# Side-chain replacements in a nanobody directed at a nematode lipid-transfer protein

The target was non-specific lipid-transfer protein-like 1 from Caenorhabditis elegans: MAFKSDVIFEEIKERIATDKEMVKKVGTSFRMTIAGADGKTKVWTIDAKSDTPYVGDDSSRPVEIEINIKDSDFIAIAAGKMKPDQAFMQGKMKLKGNIAKAMKLRTILDPKMLKAKL

The starting binder was a 120-residue nanobody: QVQLVESGGGVVQPGRSLRLSCAASGFTSDNHIDGWYRQAPGKQRELVASIVVAIGETNYADSVKGRFTISRDNSKNTMYLQMNSLKPEDTAVYYCATLLNINNVQRLYWGQGTQVTVSS

Predicted starting complex, target first:
Amino acid sequence: MAFKSDVIFEEIKERIATDKEMVKKVGTSFRMTIAGADGKTKVWTIDAKSDTPYVGDDSSRPVEIEINIKDSDFIAIAAGKMKPDQAFMQGKMKLKGNIAKAMKLRTILDPKMLKAKL
Amino acid sequence: QVQLVESGGGVVQPGRSLRLSCAASGFTSDNHIDGWYRQAPGKQRELVASIVVAIGETNYADSVKGRFTISRDNSKNTMYLQMNSLKPEDTAVYYCATLLNINNVQRLYWGQGTQVTVSS
Repeated sequence: MAFKSDVIFEEIKERIATDKEMVKKVGTSFRMTIAGADGKTKVWTIDAKSDTPYVGDDSSRPVEIEINIKDSDFIAIAAGKMKPDQAFMQGKMKLKGNIAKAMKLRTILDPKMLKAKL
Repeated sequence: QVQLVESGGGVVQPGRSLRLSCAASGFTSDNHIDGWYRQAPGKQRELVASIVVAIGETNYADSVKGRFTISRDNSKNTMYLQMNSLKPEDTAVYYCATLLNINNVQRLYWGQGTQVTVSS
């Protein structure tokens, strides 16, 4: 497994399929480009905006928010060690799109709601 | 041209308060995060407070929680930092900053800084 964040995305995929309240609270869509320590990247699409919510590798789906972040920084956010706004302001998370919508990552990555051990 | 201008710095005794202001110009979008950074001599610049402008959500470094408050006057495009119960450790140059996203280009803009000195 090249990316530690994979387990977090798989959990998000399960939650988006079963938790309609969370989908409504998020109400936007993301393309997440995760940079690994080995220089490789992995792309995830999270769509909580359309009538057919989706998490996976289909990069043809349109999204509102594009984010680039290192695997290690993503894990730090999910573990509650770094806040998303700190990550943006410190240059650890690169954004295309609306910043207020991007802050919905707090709902998706809430450490209290995540089952995966980091 | 995006410009950020700080004011309100000075020399104060421990336990006192200061209010910093930062007037922003050159953009009309609310798609930005405003923040205050500080840099003490020999230290790296650190983010102490931030506000997501469109929704008003704030965040603070642990070292200033409960003492500092970031706020905005949106009609003046001006952000503030209320600094209460100041300590000598708060001595630094304070910079306002905004992370602005225009046409999907993210850029961090800085003011020139204002000195805050807390000493007896």

The target site combined a helical surface, where hydrophobic Phe88, Met89, Ile99, Ala100 and Met103 lay among charged Asp85, Lys104 and Arg106, with a strand and loop running from Lys94 to Asn98. Numbering was sequential along each chain and followed no antibody scheme. All structures were computed, and every binding outcome was predicted from them without measurement.

## Step 1: I33V, N59R, N101F and Q106Y

Binder Ile33 originally touched target Asp85, Phe88, Met89 and Ile99, while binder Asn59, Asn101 and Gln106 hydrogen-bonded to target Asp85, Gly97 and Leu95, respectively. The four replacements amounted to a large downgrade in predicted binding. No reliable pose emerged to explain the loss, and the starting design remained the parent sequence, the basis for the next variant.

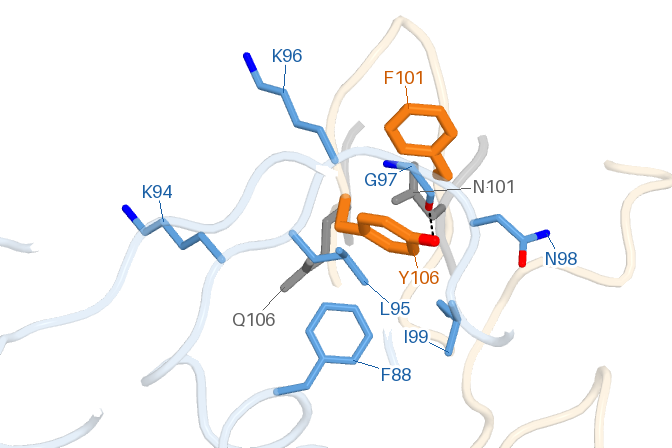
Q106Y and N101F are shown near target Leu95 and Gly97, with old side chains gray, new ones orange and target residues blue. The close-ups each come from a single predicted structure, whose polar contacts are dashed; the description keeps to bonds found in a majority of the models.

## Step 2: Q106E

Binder Gln106, in CDR3, hydrogen-bonded to the target's Leu95 backbone. With glutamate there, the predicted hold was neither tighter nor looser. Glu106 kept that bond and rested against target Lys94 and Leu95, suggesting that a charged side chain of equal length was tolerated. It was not retained.

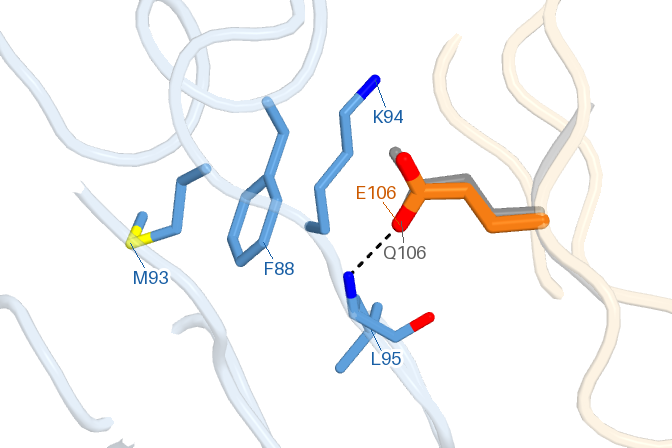
Q106E is shown beside target Lys94 and Leu95.

## Step 3: N59L and Q106N

Binder Asn59, in CDR2, touched target Lys83 and hydrogen-bonded to Asp85, while binder Gln106 bonded to target Leu95. The variant was predicted to bind more weakly than the parent sequence. Asn106 preserved the backbone bond, but Leu59 offered target Asp85 no polar partner, a plausible cost that was not isolated.

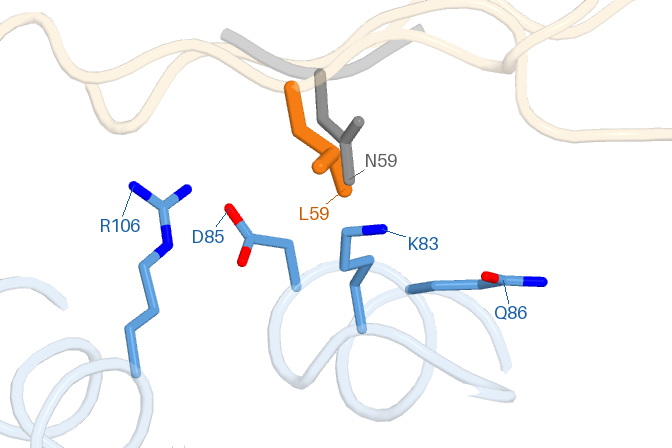
N59L is shown beside target Lys83 and Asp85.

## Step 4: E57W and L108V

Binder Glu57, in CDR2, formed a salt bridge with target Arg106, and CDR3 Leu108 lay against target Met89. Predicted engagement faded in this variant. Trp57 touched target Met103, Lys104 and Arg106, and Val108 still reached Met89, but framework Tyr37 lost its bond to the Met89 backbone. The added packing apparently did not repay the loss of that bond and the salt bridge.

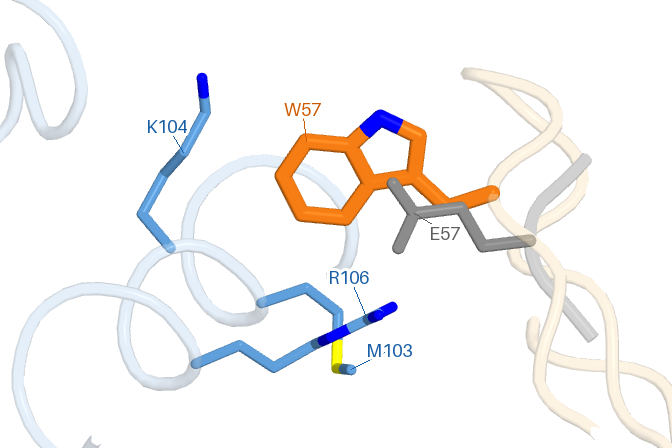
E57W is shown against target Met103, Lys104 and Arg106.

## Step 5: H32R and Q106E

Binder His32, in CDR1, only grazed target Ile99, while Gln106 bonded to the target strand. In short, better binding was predicted, and the pair entered the parent sequence. Glu106 kept the bond and touched target Lys94, whereas Arg32 remained peripheral. Because Q106E alone had been neutral, the gain probably required Arg32, although its contacts did not explain why.

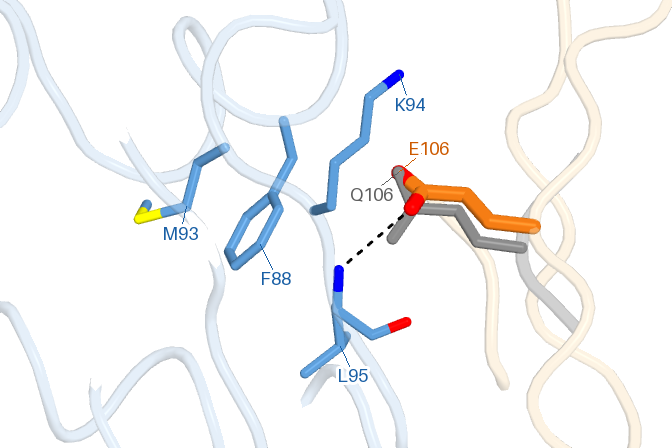
Q106E is shown with target Phe88, Lys94 and Leu95.

## Step 6: I33L and A54L

Binder Ile33, in CDR1, sat among target Asp85, Phe88, Met89 and Ile99, and CDR2 Ala54 brushed target Ala100. Given both leucines, the nanobody was expected to bind worse. Leu54 made only marginal contact, while Leu33 lost target Phe88 and Ile99. Leucine branches farther from the backbone than isoleucine and may have fitted this hydrophobic patch less well.

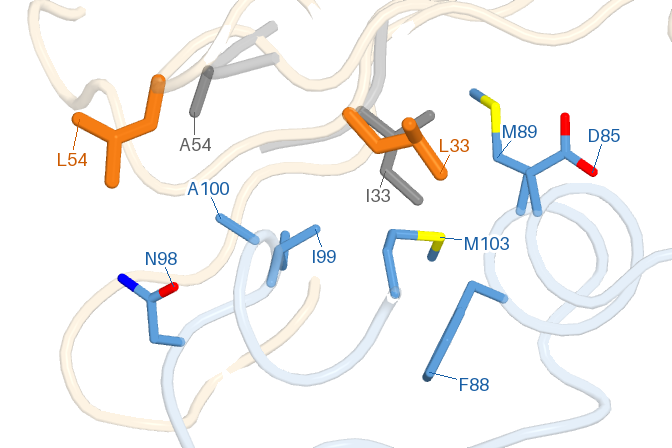
I33L and A54L are shown near target Phe88, Met89, Ile99 and Ala100.

## Step 7: V52T, N59Q, L99W and E106F

In CDR2, Val52 touched target Met103 and Asn59 bonded to target Lys83 and Asp85. In CDR3, Leu99 met target Phe88 and Met89, and Glu106 bonded to target Leu95. The set proved neutral for predicted binding and was not kept.

Thr52 gained a hydrogen bond to target Asp85 as Gln59 lost one, and Trp99 bonded to the target's Met89 backbone. Phe106 exchanged the strand bond for packing against target Phe88, Leu95 and Ile99. Gains and losses may have cancelled.

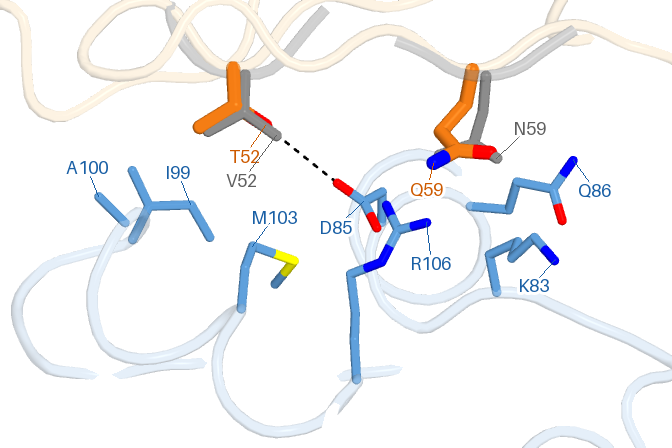
N59Q and V52T are shown near target Lys83, Asp85 and Met103.

## Step 8: N31W and I33M

Binder Asn31, in CDR1, hydrogen-bonded to the backbone of target Gly97 and Ile99, while Ile33 occupied the hydrophobic patch. Modelled engagement fell sharply. Trp31 lay against target Gly97 and Asn98 without either bond, Met33 missed target Phe88, and binder Ser50 lost its bond to target Asp85. The new side chains probably disturbed several anchors at once.

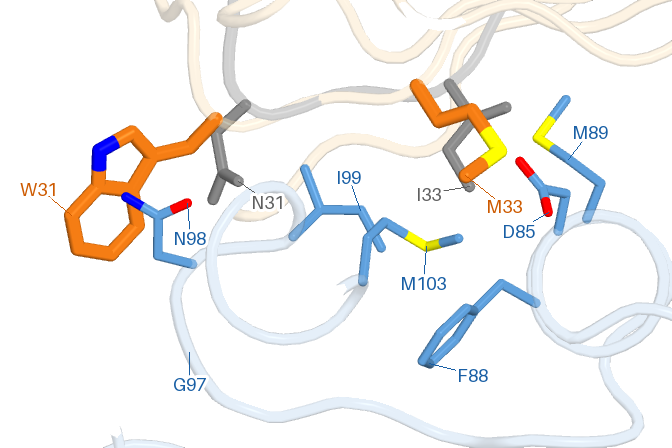
I33M and N31W are shown near target Phe88, Gly97 and Ile99.

## Step 9: R32H, T58K, N103R and E106Q

Binder Arg32 and Thr58 grazed target Ile99 and Asp85, respectively, Asn103 had no stable partner, and Glu106 bonded to the target strand. The verdict was worse predicted binding. Gln106 bonded to the backbone of target Met93 and Leu95, while Lys58 and Arg103 made no lasting contact. The contacts offered little explanation, but undoing step 5 may have sufficed.

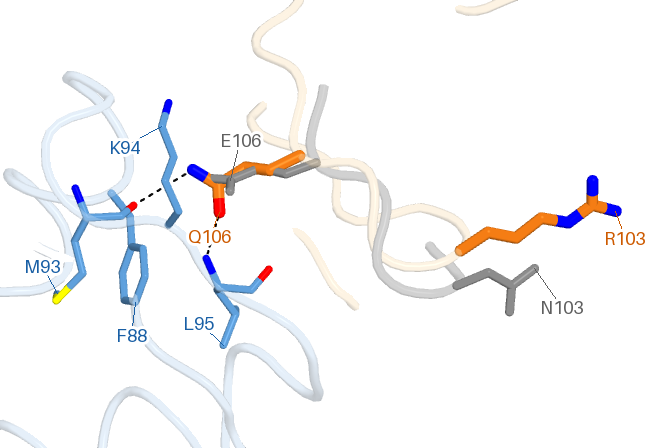
E106Q and N103R are shown with target Met93, Lys94 and Leu95.

## Step 10: E106L

Binder Glu106 touched target Lys94 and bonded to Leu95. Given leucine instead, the nanobody was expected to bind no differently, and the parent sequence stood. Like phenylalanine earlier, Leu106 settled against target Phe88, Leu95 and Ile99, suggesting that nonpolar contact could offset the missing bond here.

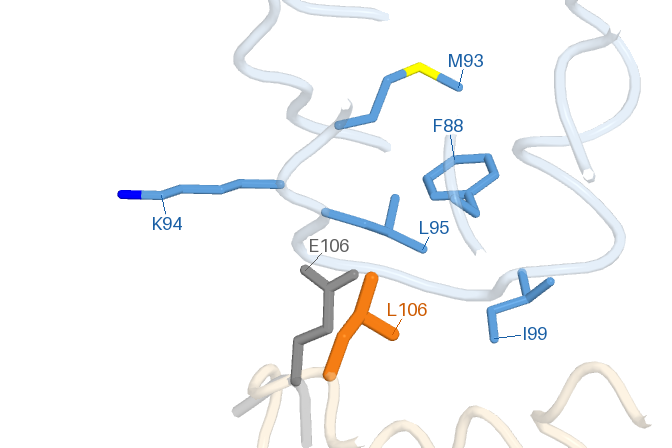
E106L is shown beside target Phe88, Leu95 and Ile99.

## Step 11: I33L and N104W

Binder Ile33 occupied the hydrophobic patch, and CDR3 Asn104 leaned on target Lys96. Relative to the parent sequence, the variant was modelled as probably the weaker binder. Trp104 spread across target Glu66 to Asn68 and Lys94 to Lys96, adding a main-chain bond to Leu95. Leu33 again lost target Phe88 and Ile99, however, which may have masked any benefit from tryptophan.

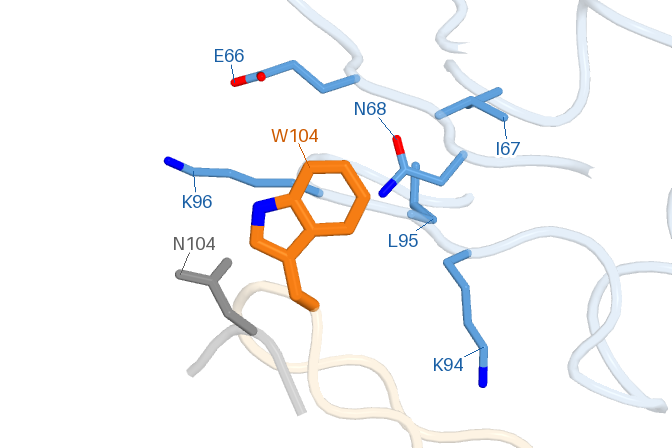
N104W is shown near target Glu66, Asn68 and Lys96, with the old binder superposed on the new pose.

## Step 12: N31D, I102E, E106L and L108P

Binder Asn31 bonded to target Gly97 and Ile99. In CDR3, Ile102 had no stable partner, Glu106 bonded to target Leu95, and Leu108 now only skimmed target Met89. Predicted engagement intensified, and all four replacements were carried forward.

The pose shifted, with binder Ile33 leaving target Asp85, Phe88 and Met89 and reaching Met103. Asp31 touched target Asn98 and kept the Ile99 backbone bond, Leu106 met target Phe88, Leu95 and Ile99, and Pro108 rested on target Met89. Glu102 stayed unengaged. The new seating may have helped, but this step isolated no single cause.

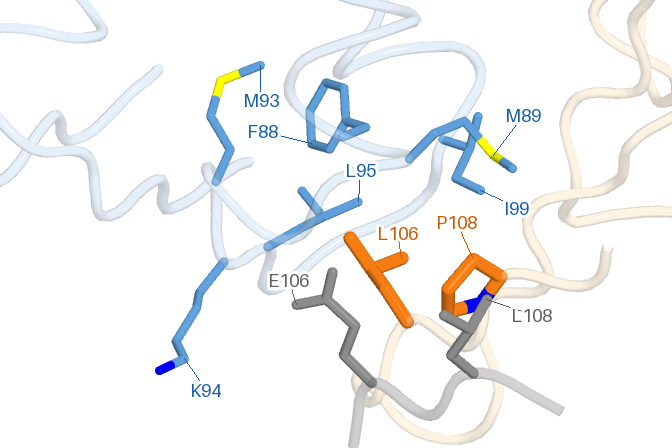
E106L and L108P are shown near target Phe88, Met89 and Leu95.

## Step 13: E102I and P108L

Binder Glu102 lacked a partner, and Pro108 touched target Met89. Reverting both was neutral for predicted binding, and the parent sequence was kept. Ile102 was likewise unengaged, and Leu108 covered the same methionine. Since E106L alone had also been neutral, the preceding gain probably depended on N31D, perhaps together with Leu106.

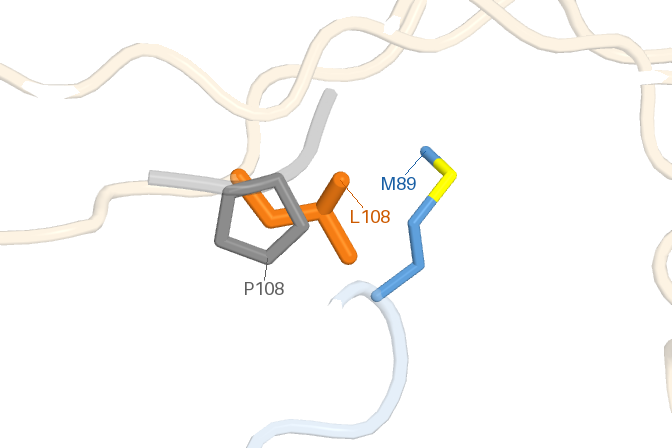
P108L is shown beside target Met89.

## Step 14: A54S, I55T, N104G and P108L

In CDR2, Ala54 had no steady contact and Ile55 covered target Ala100. In CDR3, Asn104 touched target Lys96 and bonded to the Gly97 backbone, while Pro108 met target Met89. The predicted hold became looser.

Ser54 and Thr55 scarcely reached target Ala100, Gly104 lost both of the asparagine's interactions, and Leu108 retained Met89. With P108L tolerated in step 13, the smaller residues at binder positions 55 and 104 were the likelier causes.

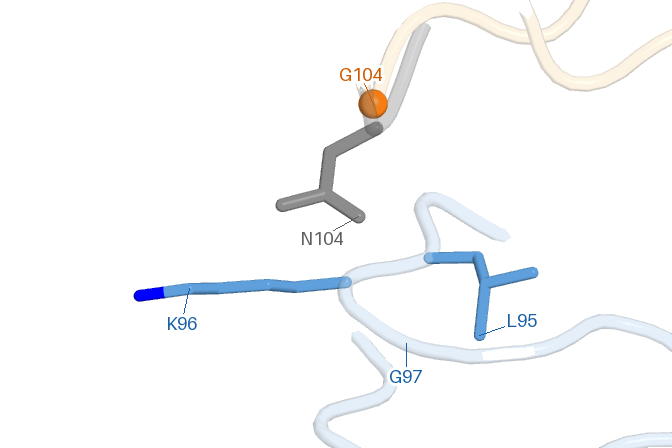
N104G is shown beside target Leu95, Lys96 and Gly97.

## Step 15: L106Q

Binder Leu106 lay against target Phe88, Leu95 and Ile99. The glutamine variant was the stronger predicted binder and became the parent sequence. Gln106 restored the hydrogen bond to the target's Leu95 backbone while still packing against that residue. Glutamine, glutamate and leucine had seemed interchangeable earlier, so the bond may have been worth more in the shifted pose.

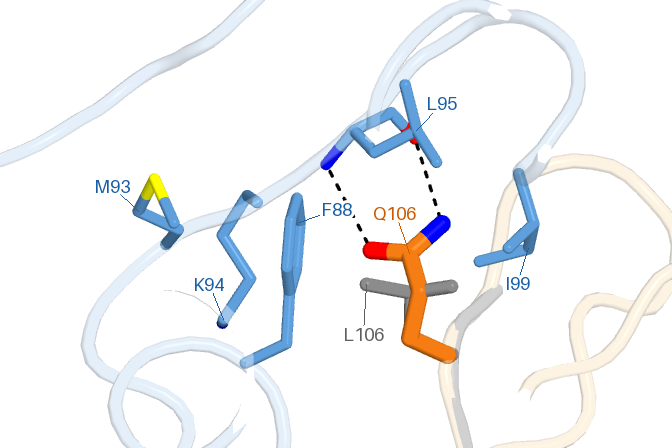
L106Q is shown near target Phe88, Leu95 and Ile99.

## Step 16: R32L and T98M

Binder Arg32 and CDR3 Thr98 made only glancing contact with target Ile99 and Met89, respectively. Predicted engagement remained steady, and neither replacement was adopted. Both new side chains stayed marginal, although binder Glu57 lost its salt bridge to target Arg106. Any earlier benefit of Arg32 was apparently dispensable or compensated here.

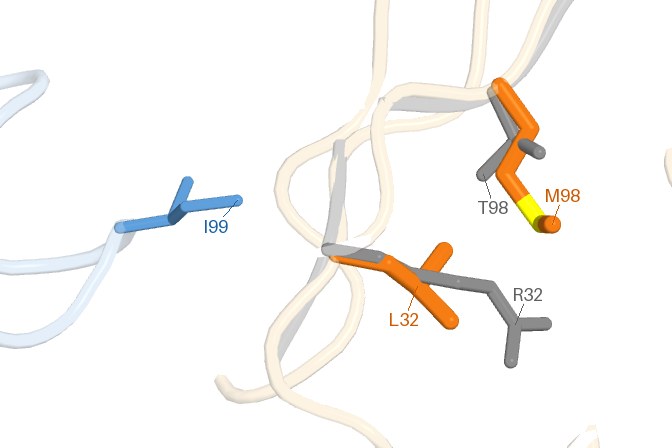
R32L and T98M are shown with target Ile99.

## Step 17: D31F, R32Q, I33M and N59H

Binder Asp31 bonded to target Ile99, Arg32 grazed it, Ile33 touched target Ile99 and Met103, and Asn59 met target Arg106. The prediction, in brief, was worse binding. Phe31 found no stable contact, Met33 traded target Met103 for Asp85, and Gln32 and His59 kept their predecessors' partners. CDR2 also lost packing against target Ala100 and Met103 and a salt bridge to Lys104, suggesting that disruption extended beyond CDR1.

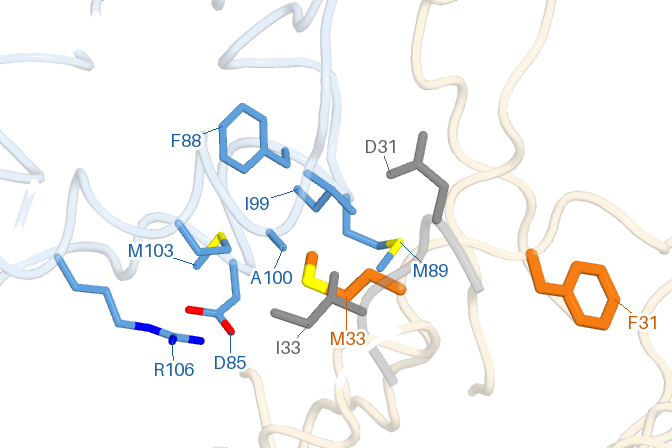
I33M and D31F are shown near target Asp85, Ile99 and Met103.

## The design carrying N31D, H32R, I102E and L108P

The best design arose in step 15, had a confidently modelled interface and was predicted to bind far better than the start.

Its sequence was: QVQLVESGGGVVQPGRSLRLSCAASGFTSDDRIDGWYRQAPGKQRELVASIVVAIGETNYADSVKGRFTISRDNSKNTMYLQMNSLKPEDTAVYYCATLLNENNVQRPYWGQGTQVTVSS

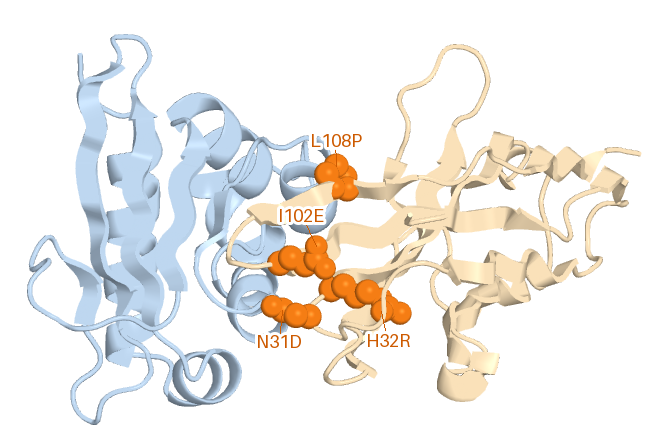
The final complex is shown with the target pale blue, the binder pale orange and the side chains that differ from the start as orange spheres.

The predictions favored hydrophobic packing on the target's helices, bordered by polar contacts. Aliphatic side chains at binder positions 33, 52 and 55 covered target Ile99, Ala100 and Met103, while binder Leu99 covered Phe88 and Met89. Framework Tyr37 and Trp110 also met that methionine, as did either proline or leucine at binder position 108.

Along the target backbone from Leu95 to Ile99, the preferred binder residues were the hydrogen-bonding Asp31, Asn101, Asn104 and Gln106. On the charged flank, the hydroxyl of binder Ser50 bonded to target Asp85 and Arg106, and acidic Glu57 paired with target Lys104 and Arg106.

The predictions argued against aromatic residues at binder position 31, replacing Ile33, removing the charge at 57, and trimming 55 and 104 together, although each was tested only alongside other replacements. Larger side chains often added contacts without improving predicted binding, and the models generally favored residues of moderate size that preserved the backbone hydrogen bonds and charge pairs.